Binder variants against Anaplasma holo-[acyl-carrier-protein] synthase

The target was holo-[acyl-carrier-protein] synthase from Anaplasma.

Target sequence: MILGIGVDLVCTRRIQALIAKYGNKFTNRIFSEKEILDSLKYRDEYARARHFAKRFAAKEAYVKALGLGFGRGVEAKDISVHNDPYGQPMISLEGGALRNGHVKLSMSDDGDYAIAFVTLHT

Starting binder sequence: MSLFELAAELKEDLYALVADDDEEKSKANIVEFLRENGVDDPSDDAVDFIYELIKGGSFDAIGRAYRYHKKNPGATFEDVLEWLRSQ

Here is the predicted structure of the unmutated complex.
Amino acid sequence: MILGIGVDLVCTRRIQALIAKYGNKFTNRIFSEKEILDSLKYRDEYARARHFAKRFAAKEAYVKALGLGFGRGVEAKDISVHNDPYGQPMISLEGGALRNGHVKLSMSDDGDYAIAFVTLHT
Amino acid sequence: MSLFELAAELKEDLYALVADDDEEKSKANIVEFLRENGVDDPSDDAVDFIYELIKGGSFDAIGRAYRYHKKNPGATFEDVLEWLRSQ
Repeated sequence: MILGIGVDLVCTRRIQALIAKYGNKFTNRIFSEKEILDSLKYRDEYARARHFAKRFAAKEAYVKALGLGFGRGVEAKDISVHNDPYGQPMISLEGGALRNGHVKLSMSDDGDYAIAFVTLHT
Repeated sequence: MSLFELAAELKEDLYALVADDDEEKSKANIVEFLRENGVDDPSDDAVDFIYELIKGGSFDAIGRAYRYHKKNPGATFEDVLEWLRSQ
């Protein structure tokens, strides 16, 4: 049974500009340590920004799917996107025990936009 | 462009403005951000509202605030915050 659904679009050029302006202040606030470490393989600035844009979109989609009320949400950096051994994107939640439900994530990009789609299942 | 629309368009920027738990510093950053984006004399209420959305709300609070206000254009900052708290 689907308990929730969320989708989000993020402009990669906007993420690139924020990284240029704020550096680690931005990335440390929004992204998990794992996501930041995974970004280090990209030498190309735009490719690194796209990595973050997809993960920003995934976090937004996940929170939308949760439907949490004001002041009951999770912190963005506690929502960690990673890949399983087959390359499938996965979400794990640092410190949030009650949100371990079955979560599916799909991400894509085209042009300057990254998209993420999340469903929550029983 | 309304404050709600501005916040939604630039929500990524707003999360960068709250540097830590320093409320005064965070609000000063919000004032500067608003001035850079065409709000030359931001009211204390507008600054407090933005700060509350970022610090007190879930990660999706800014997007929810924008969508609620779009459907309820007469809503005040307090009306929006009350609606968010009731979710």

All structures and binding outcomes described here were predicted computationally, and none was measured in an assay.

Introducing F59Y into the starting binder left predicted binding about the same, so the starting design remained the parent. Binder Phe59, in a loop, had rested against target Phe56, Lys59, Glu60, Val63 and Ala76, whereas the tyrosine only grazed Val63. The binder shifted, and new contacts from its Asp13 to target Lys21 and Tyr22 may have offset the lost packing.

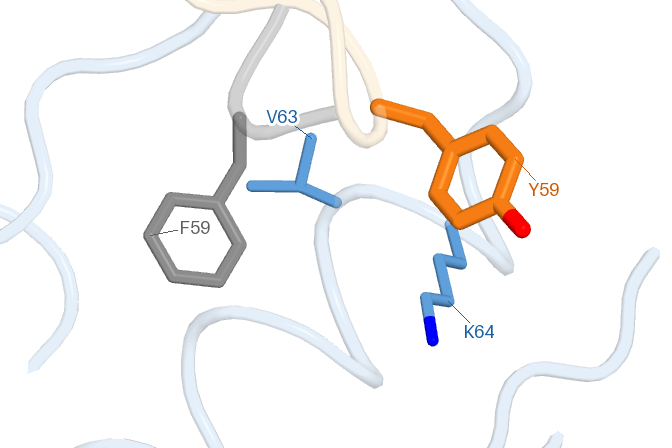
F59Y near target Val63 and Lys64, with the old binder laid onto the new pose, the old side chain gray, the new one orange and target residues blue. These views use one predicted model apiece and draw its polar contacts as dashes; the text follows the consensus of the predictions, so the two can differ.

Versus the parent, F59K was predicted to bind worse and was set aside. No reliable placement of the binder emerged, so its contacts could not be compared. A flexible, charged lysine was plausibly a poor substitute for an aromatic ring on this partly nonpolar patch.

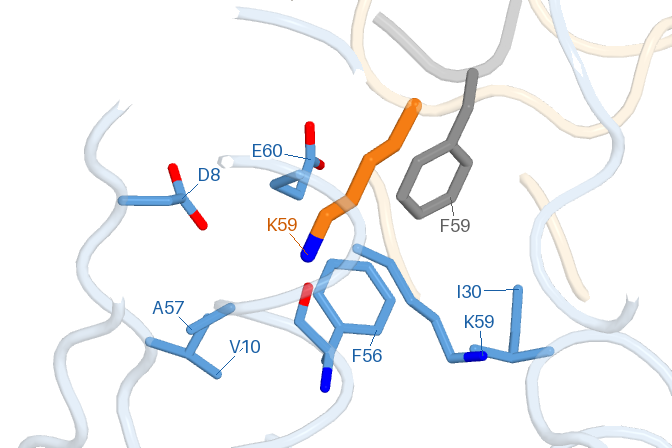
F59K laid onto the earlier design's pose, near target Phe56, Lys59 and Glu60.

The I54A candidate was modelled as a better binder than the parent and replaced it. Binder position 54, in helix 4, made only marginal contact with target Arg29 before and after. The pose moved, giving binder Asp13 a salt bridge to target Lys21 and a hydrogen bond to target Tyr22, while binder Phe59 lost some packing. The smaller side chain may have acted indirectly, by letting the binder settle differently.

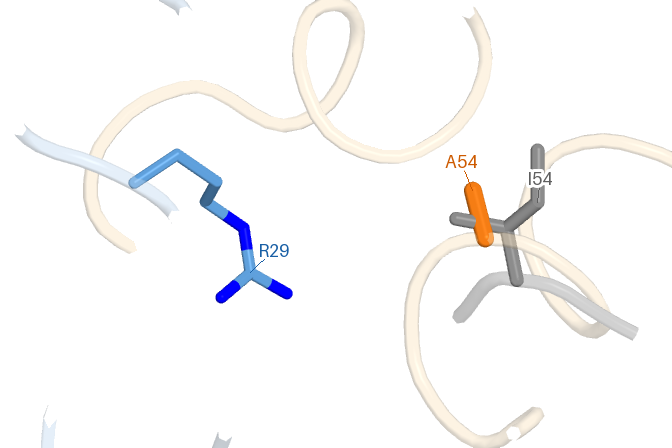
I54A beside target Arg29.

Adding E12A produced no clear change in predicted binding, and the parent stayed. Binder Glu12, in helix 2, had contacted target Arg14, Leu18 and Phe56, with a salt bridge to the arginine. Alanine kept only the two nonpolar contacts, while a shift in pose paired binder Lys11 with target Glu60. The original salt bridge thus appeared dispensable or replaceable.

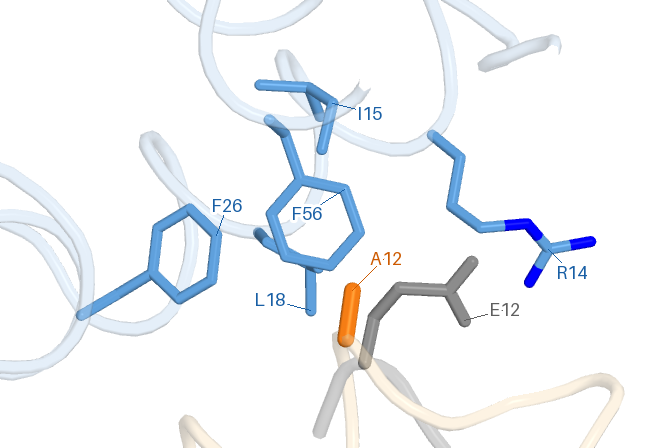
E12A among target Arg14, Leu18 and Phe56.

Compared with the parent, E12L/F59N was predicted to bind about equally well and was not retained. Binder Leu12 lay against target Leu18 and Phe56 but gave up Arg14. Binder Asn59 reproduced the limited contacts that phenylalanine made in this pose, touching target Phe56 and Glu60 and keeping a backbone hydrogen bond to the latter. That continuity may explain why the pair was tolerated.

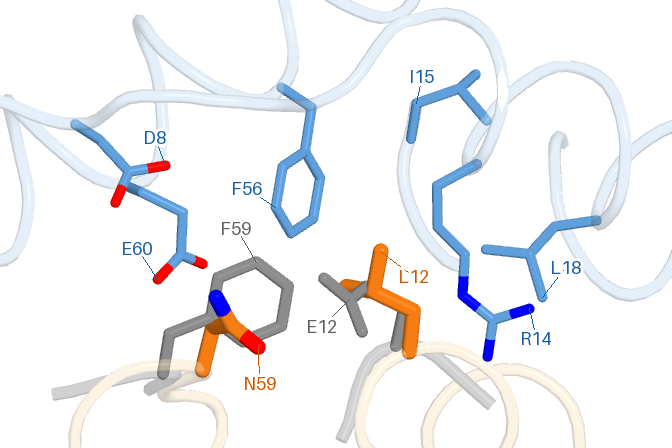
E12L/F59N with target Arg14, Leu18, Phe56 and Glu60.

With D13E, the binder was expected to be on par with the parent, which was kept. The longer side chain in helix 2 preserved the salt bridge to target Lys21 and the hydrogen bond to Tyr22, but traded the bridge to Arg14 for packing against Leu18. The pose shifted, and gains and losses elsewhere seemed to balance.

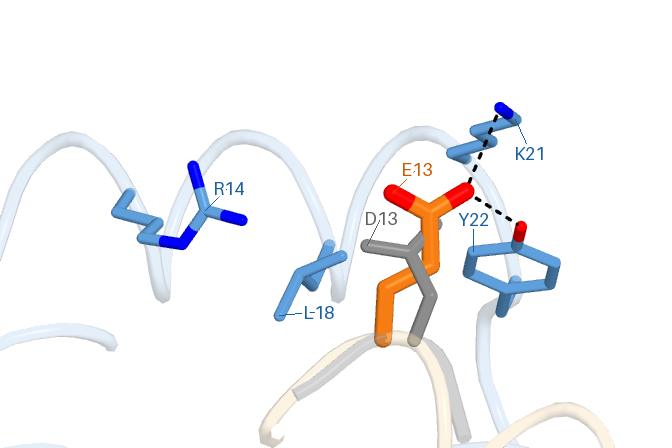
D13E with target Arg14, Leu18, Lys21 and Tyr22.

Introducing L53S caused a large loss of predicted binding, and the candidate was dropped. Binder Leu53, in helix 4, had lain against target Phe70, and with serine the complex could not be modelled with confidence. A small polar residue may have removed hydrophobic support for that target loop, for the binder's own fold, or for both.

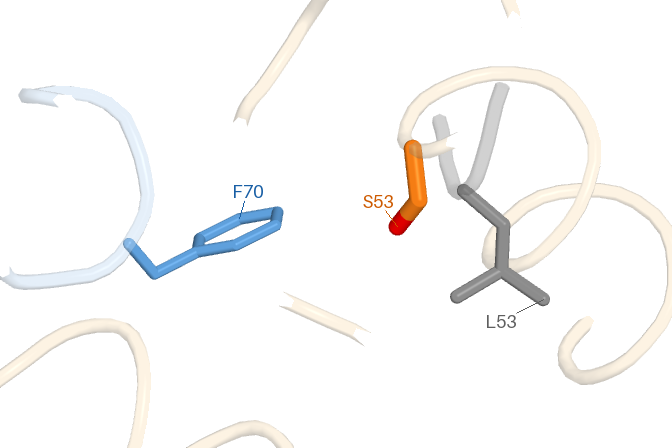
L53S beside target Phe70.

Against the parent, L17A was predicted to bind better, and it was carried forward with I54A. Binder Leu17, in helix 2, had no consistent target contact, and alanine only brushed target Tyr22. As the binder repositioned, its Lys11 gained a salt bridge to target Glu60, its Glu12 moved from target Leu18 to Ile15, and its Asp13 lost polar links to target Lys21 and Tyr22. The benefit again seemed indirect.

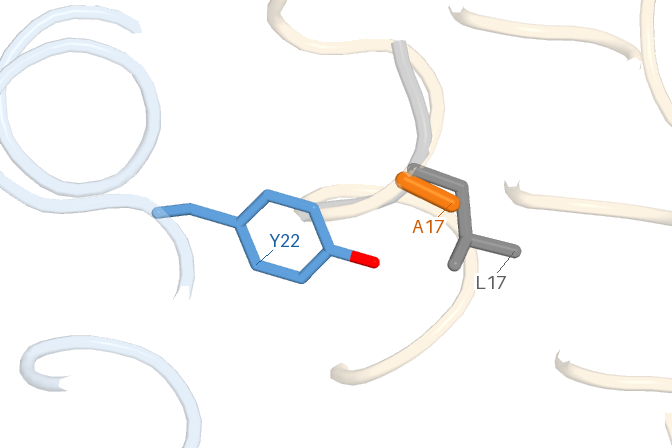
L17A near target Tyr22, with the old binder laid onto the new pose.

The L10N candidate was modelled as a better binder and became the parent. Leucine at this binder loop position had scarcely reached target Arg14, whereas asparagine formed a hydrogen bond with it. An amide can accept a hydrogen bond from arginine and probably suited the site better, although new contacts from binder Ser58 and Gln87 to target Arg72 may also have contributed.

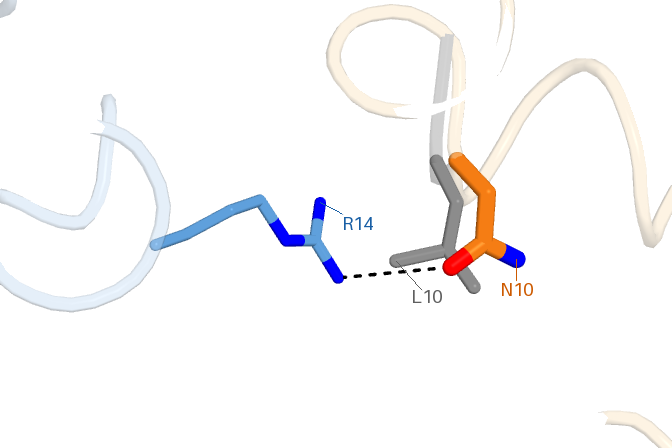
L10N beside target Arg14.

Adding E12D resulted in a large drop in predicted binding, and the parent stood. Binder Asp12 kept the salt bridge to target Arg14 and the contact with Phe56, but packed against Leu18 in place of Arg14 and Ile15. These modest changes did not explain the size of the loss. Since alanine and leucine had been tolerated, one possibility was that the shorter acid held its charge too near the nonpolar surface.

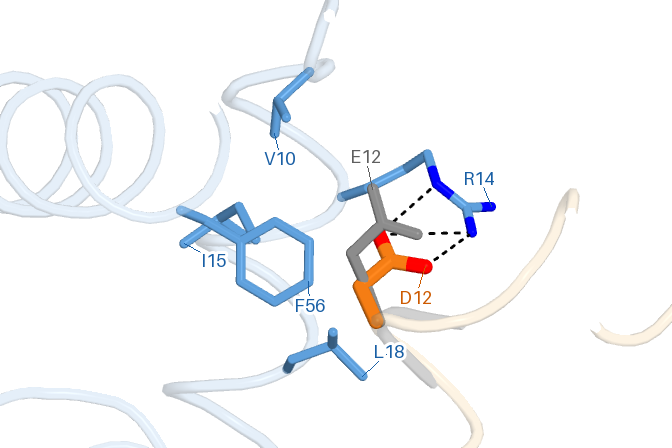
E12D among target Arg14, Ile15, Leu18 and Phe56.

Relative to the parent, N10D/F59N was predicted to bind far worse and was discarded. Its position on the target was uncertain. In this parent, binder Asn10 was hydrogen-bonded to target Arg14, while binder Phe59 nestled among target Phe56, Lys59, Glu60, Val63, Glu75 and Ala76. Losing the ring may have cost more here than in the earlier pose, where it touched less, but neither mutation was tested alone.

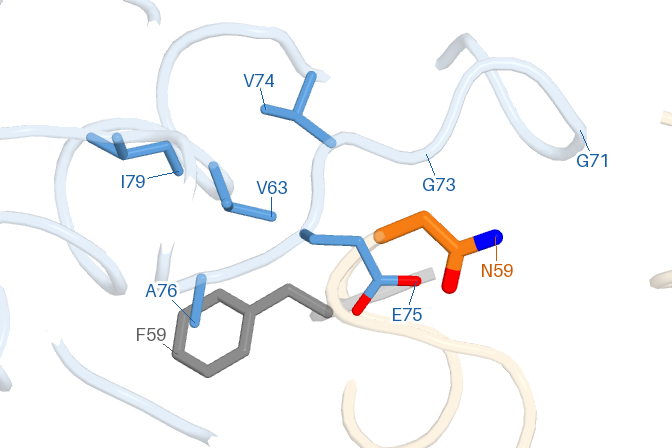
F59N near target Val63, Val74, Glu75 and Ala76.

The E12W/Y15G candidate was expected to be a much poorer binder than the parent and was rejected. In the parent's helix 2, Glu12 met target Arg14, Ile15 and Phe56, and Tyr15 lay against target Ile30 and Phe56. The double mutant could not be placed reliably. Tryptophan may have crowded the interface, and glycine may have both removed packing and loosened the helix, but the two effects could not be separated.

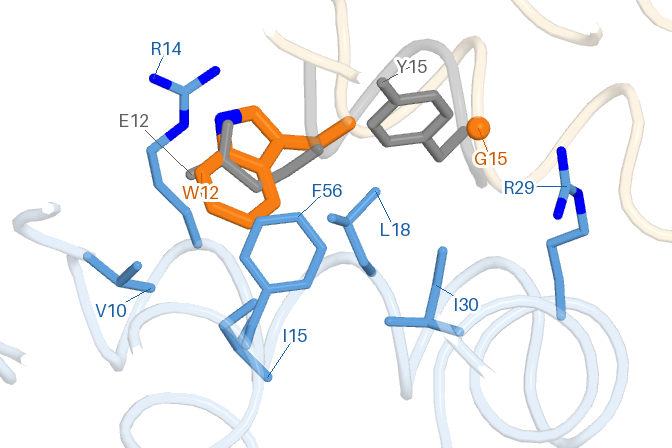
E12W/Y15G near target Arg14, Leu18, Ile30 and Phe56.

Introducing N10Q weakened predicted binding, and the mutation was not kept. Glutamine in this binder loop still formed a hydrogen bond to target Arg14, so the contacts did not account for the difference. Its extra methylene may have made the same bond more costly to hold in place.

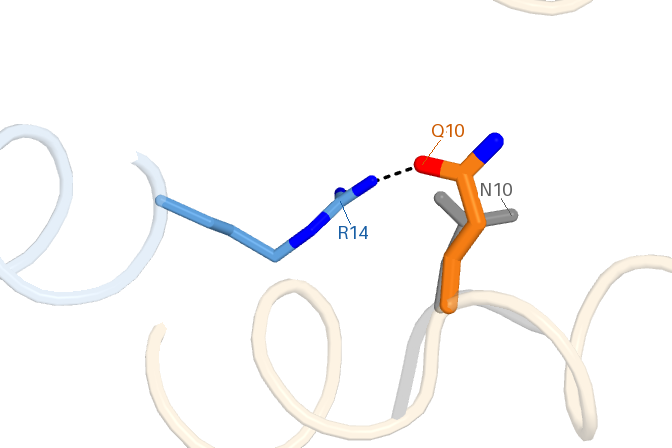
N10Q beside target Arg14.

Versus the current parent, F59Y was predicted to bind worse, so phenylalanine stayed. Binder Tyr59 retained most of the packing and the backbone hydrogen bond to target Val74. It lost target Phe56, reached Ile79, and formed a hydrogen bond with Glu60 instead of lying against it. Accommodating the hydroxyl may have drawn the ring away from a better fit. In the starting design, where the same mutation had been neutral, a shift in pose had brought new contacts elsewhere, and none appeared here.

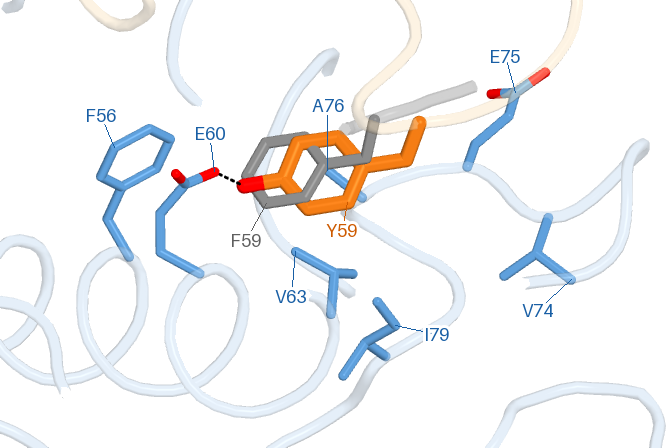
F59Y among target Phe56, Glu60, Val63, Ala76 and Ile79.

With A16F, the binder was modelled as far poorer than the parent, which was retained. Binder Ala16, in helix 2, had sat against target Leu18, Tyr22 and Phe26, and no convincing complex was obtained with phenylalanine. Although those neighbors were largely hydrophobic, a methyl group already reached them, so there was probably no room for a ring.

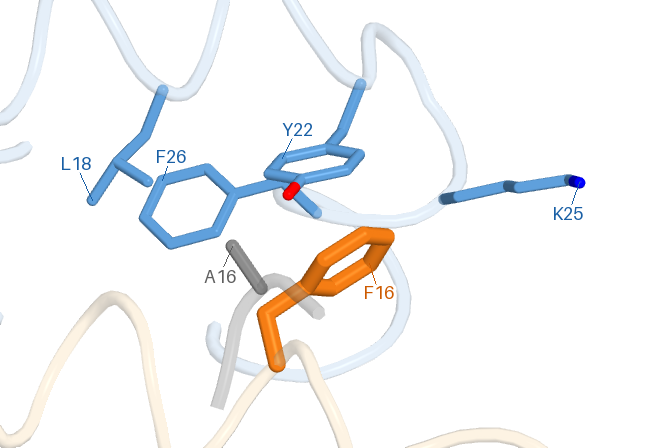
A16F near target Leu18, Tyr22, Lys25 and Phe26.

Adding N10W led to a loss of predicted binding, and the parent was unchanged. Binder Trp10 leaned on target Arg14 without the hydrogen bond that asparagine had made. Elsewhere, binder Glu12 came close to the similarly charged target Asp8, and the backbone of binder Gln87 lost its hydrogen bond to target Arg72. Packing against the arginine apparently did not make up for these changes.

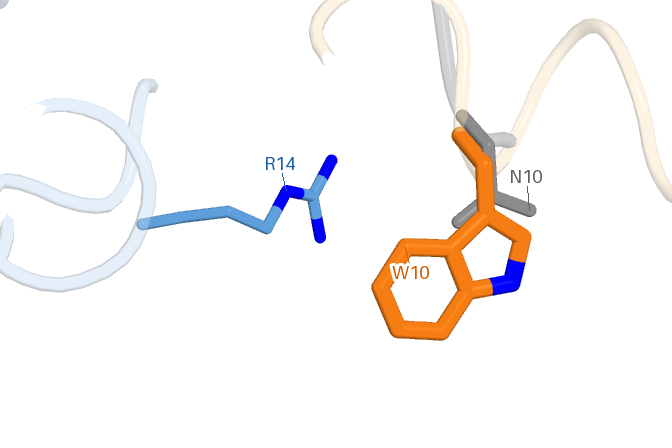
N10W beside target Arg14.

Compared with the parent, F59E was predicted to bind far worse and was dropped. Binder Glu59 left the site that phenylalanine had filled and instead touched target Gly73, forming a hydrogen bond to its backbone. Contacts from binder Glu12 to target Ile15 and from binder Ser58 to target Arg72 also disappeared. A carboxylate was probably ill suited to a site lined by nonpolar side chains and by target Glu60 and Glu75.

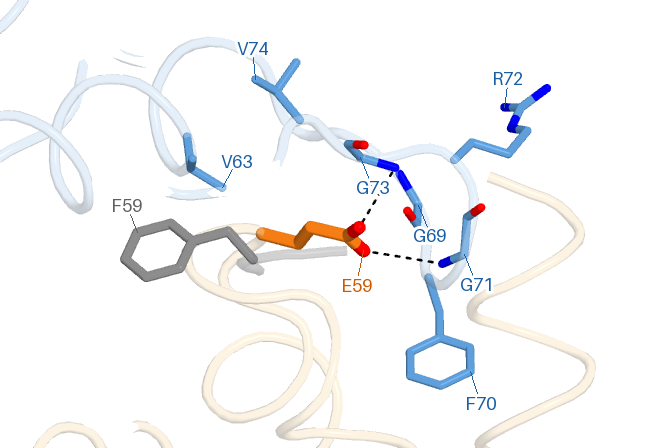
F59E near target Val63, Arg72, Gly73 and Val74.

The E12A/D60G candidate was predicted to be a better binder than the parent, and both mutations were kept. Binder Ala12 retained contact with target Phe56 but gave up Ile15 and the salt bridge to Arg14. Binder Asp60, in a loop, had rested on target Val63 with its charge close to target Glu60, whereas glycine carried no charge and only skimmed Val63. Binder Asp13 gained contact with target Leu18, and the links to target Arg72 were lost. Because E12A had been neutral in an earlier parent, relief of charge repulsion by D60G was a plausible explanation, but no candidate isolated that mutation.

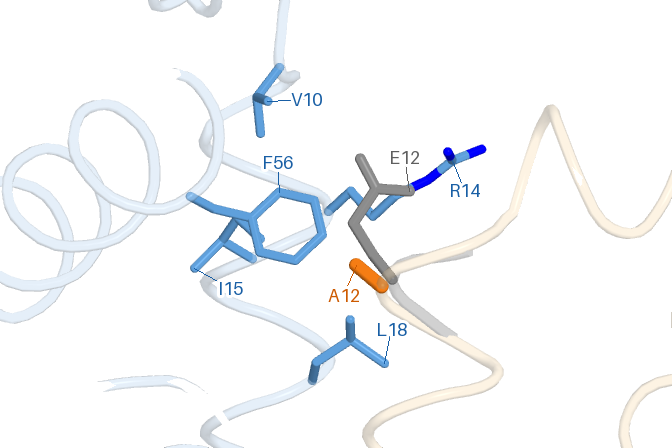
E12A among target Arg14, Ile15, Leu18 and Phe56.

The best design overall carried L10N/E12A/L17A/I54A/D60G. It was predicted to bind far better than the starting binder, and its interface was modelled with confidence.

Final binder sequence: MSLFELAAENKADLYAAVADDDEEKSKANIVEFLRENGVDDPSDDAVDFIYELAKGGSFGAIGRAYRYHKKNPGATFEDVLEWLRSQ

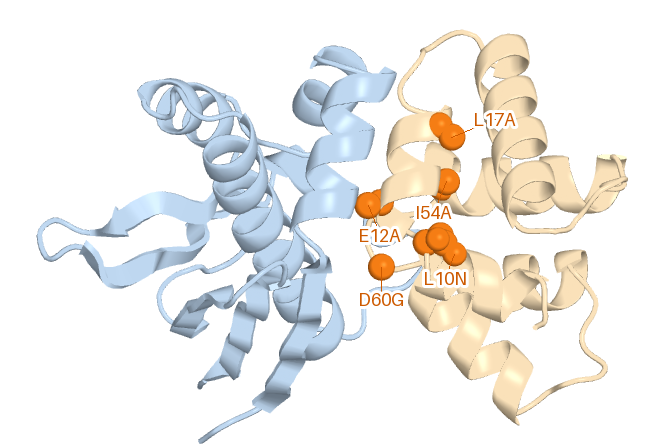
The final complex, with the target pale blue, the binder pale orange and the side chains that differ from the start shown as orange spheres.

Taken together, the predictions favored a binder with phenylalanine at position 59, set among target Phe56, Lys59, Glu60, Val63 and Ala76. Charged replacements fared poorly there, and tyrosine or asparagine was tolerated only in earlier designs. Along binder helix 2, the favored arrangement placed a small Ala16 against target Leu18, Tyr22 and Phe26, and an aromatic Tyr15 against target Ile30 and Phe56, although the tyrosine was never changed alone. Binder position 12 needed no charge, and alanine sufficed. Polar contacts surrounded this packing, with binder Asn10 and Asp13 engaging target Arg14 and binder Lys11 pairing with target Glu60. At position 10, the short amide was preferred to leucine, glutamine and tryptophan. Binder Arg64, Leu84 and Arg85 covered the target loop from Gly67 to Phe70 but were not varied.

The predictions also favored alanine over the larger hydrophobic residues at binder positions 17 and 54, and leucine over serine at position 53. They argued against bulk at position 16, against aspartate at position 12 and, less certainly, against an acidic side chain at position 60 facing target Glu60.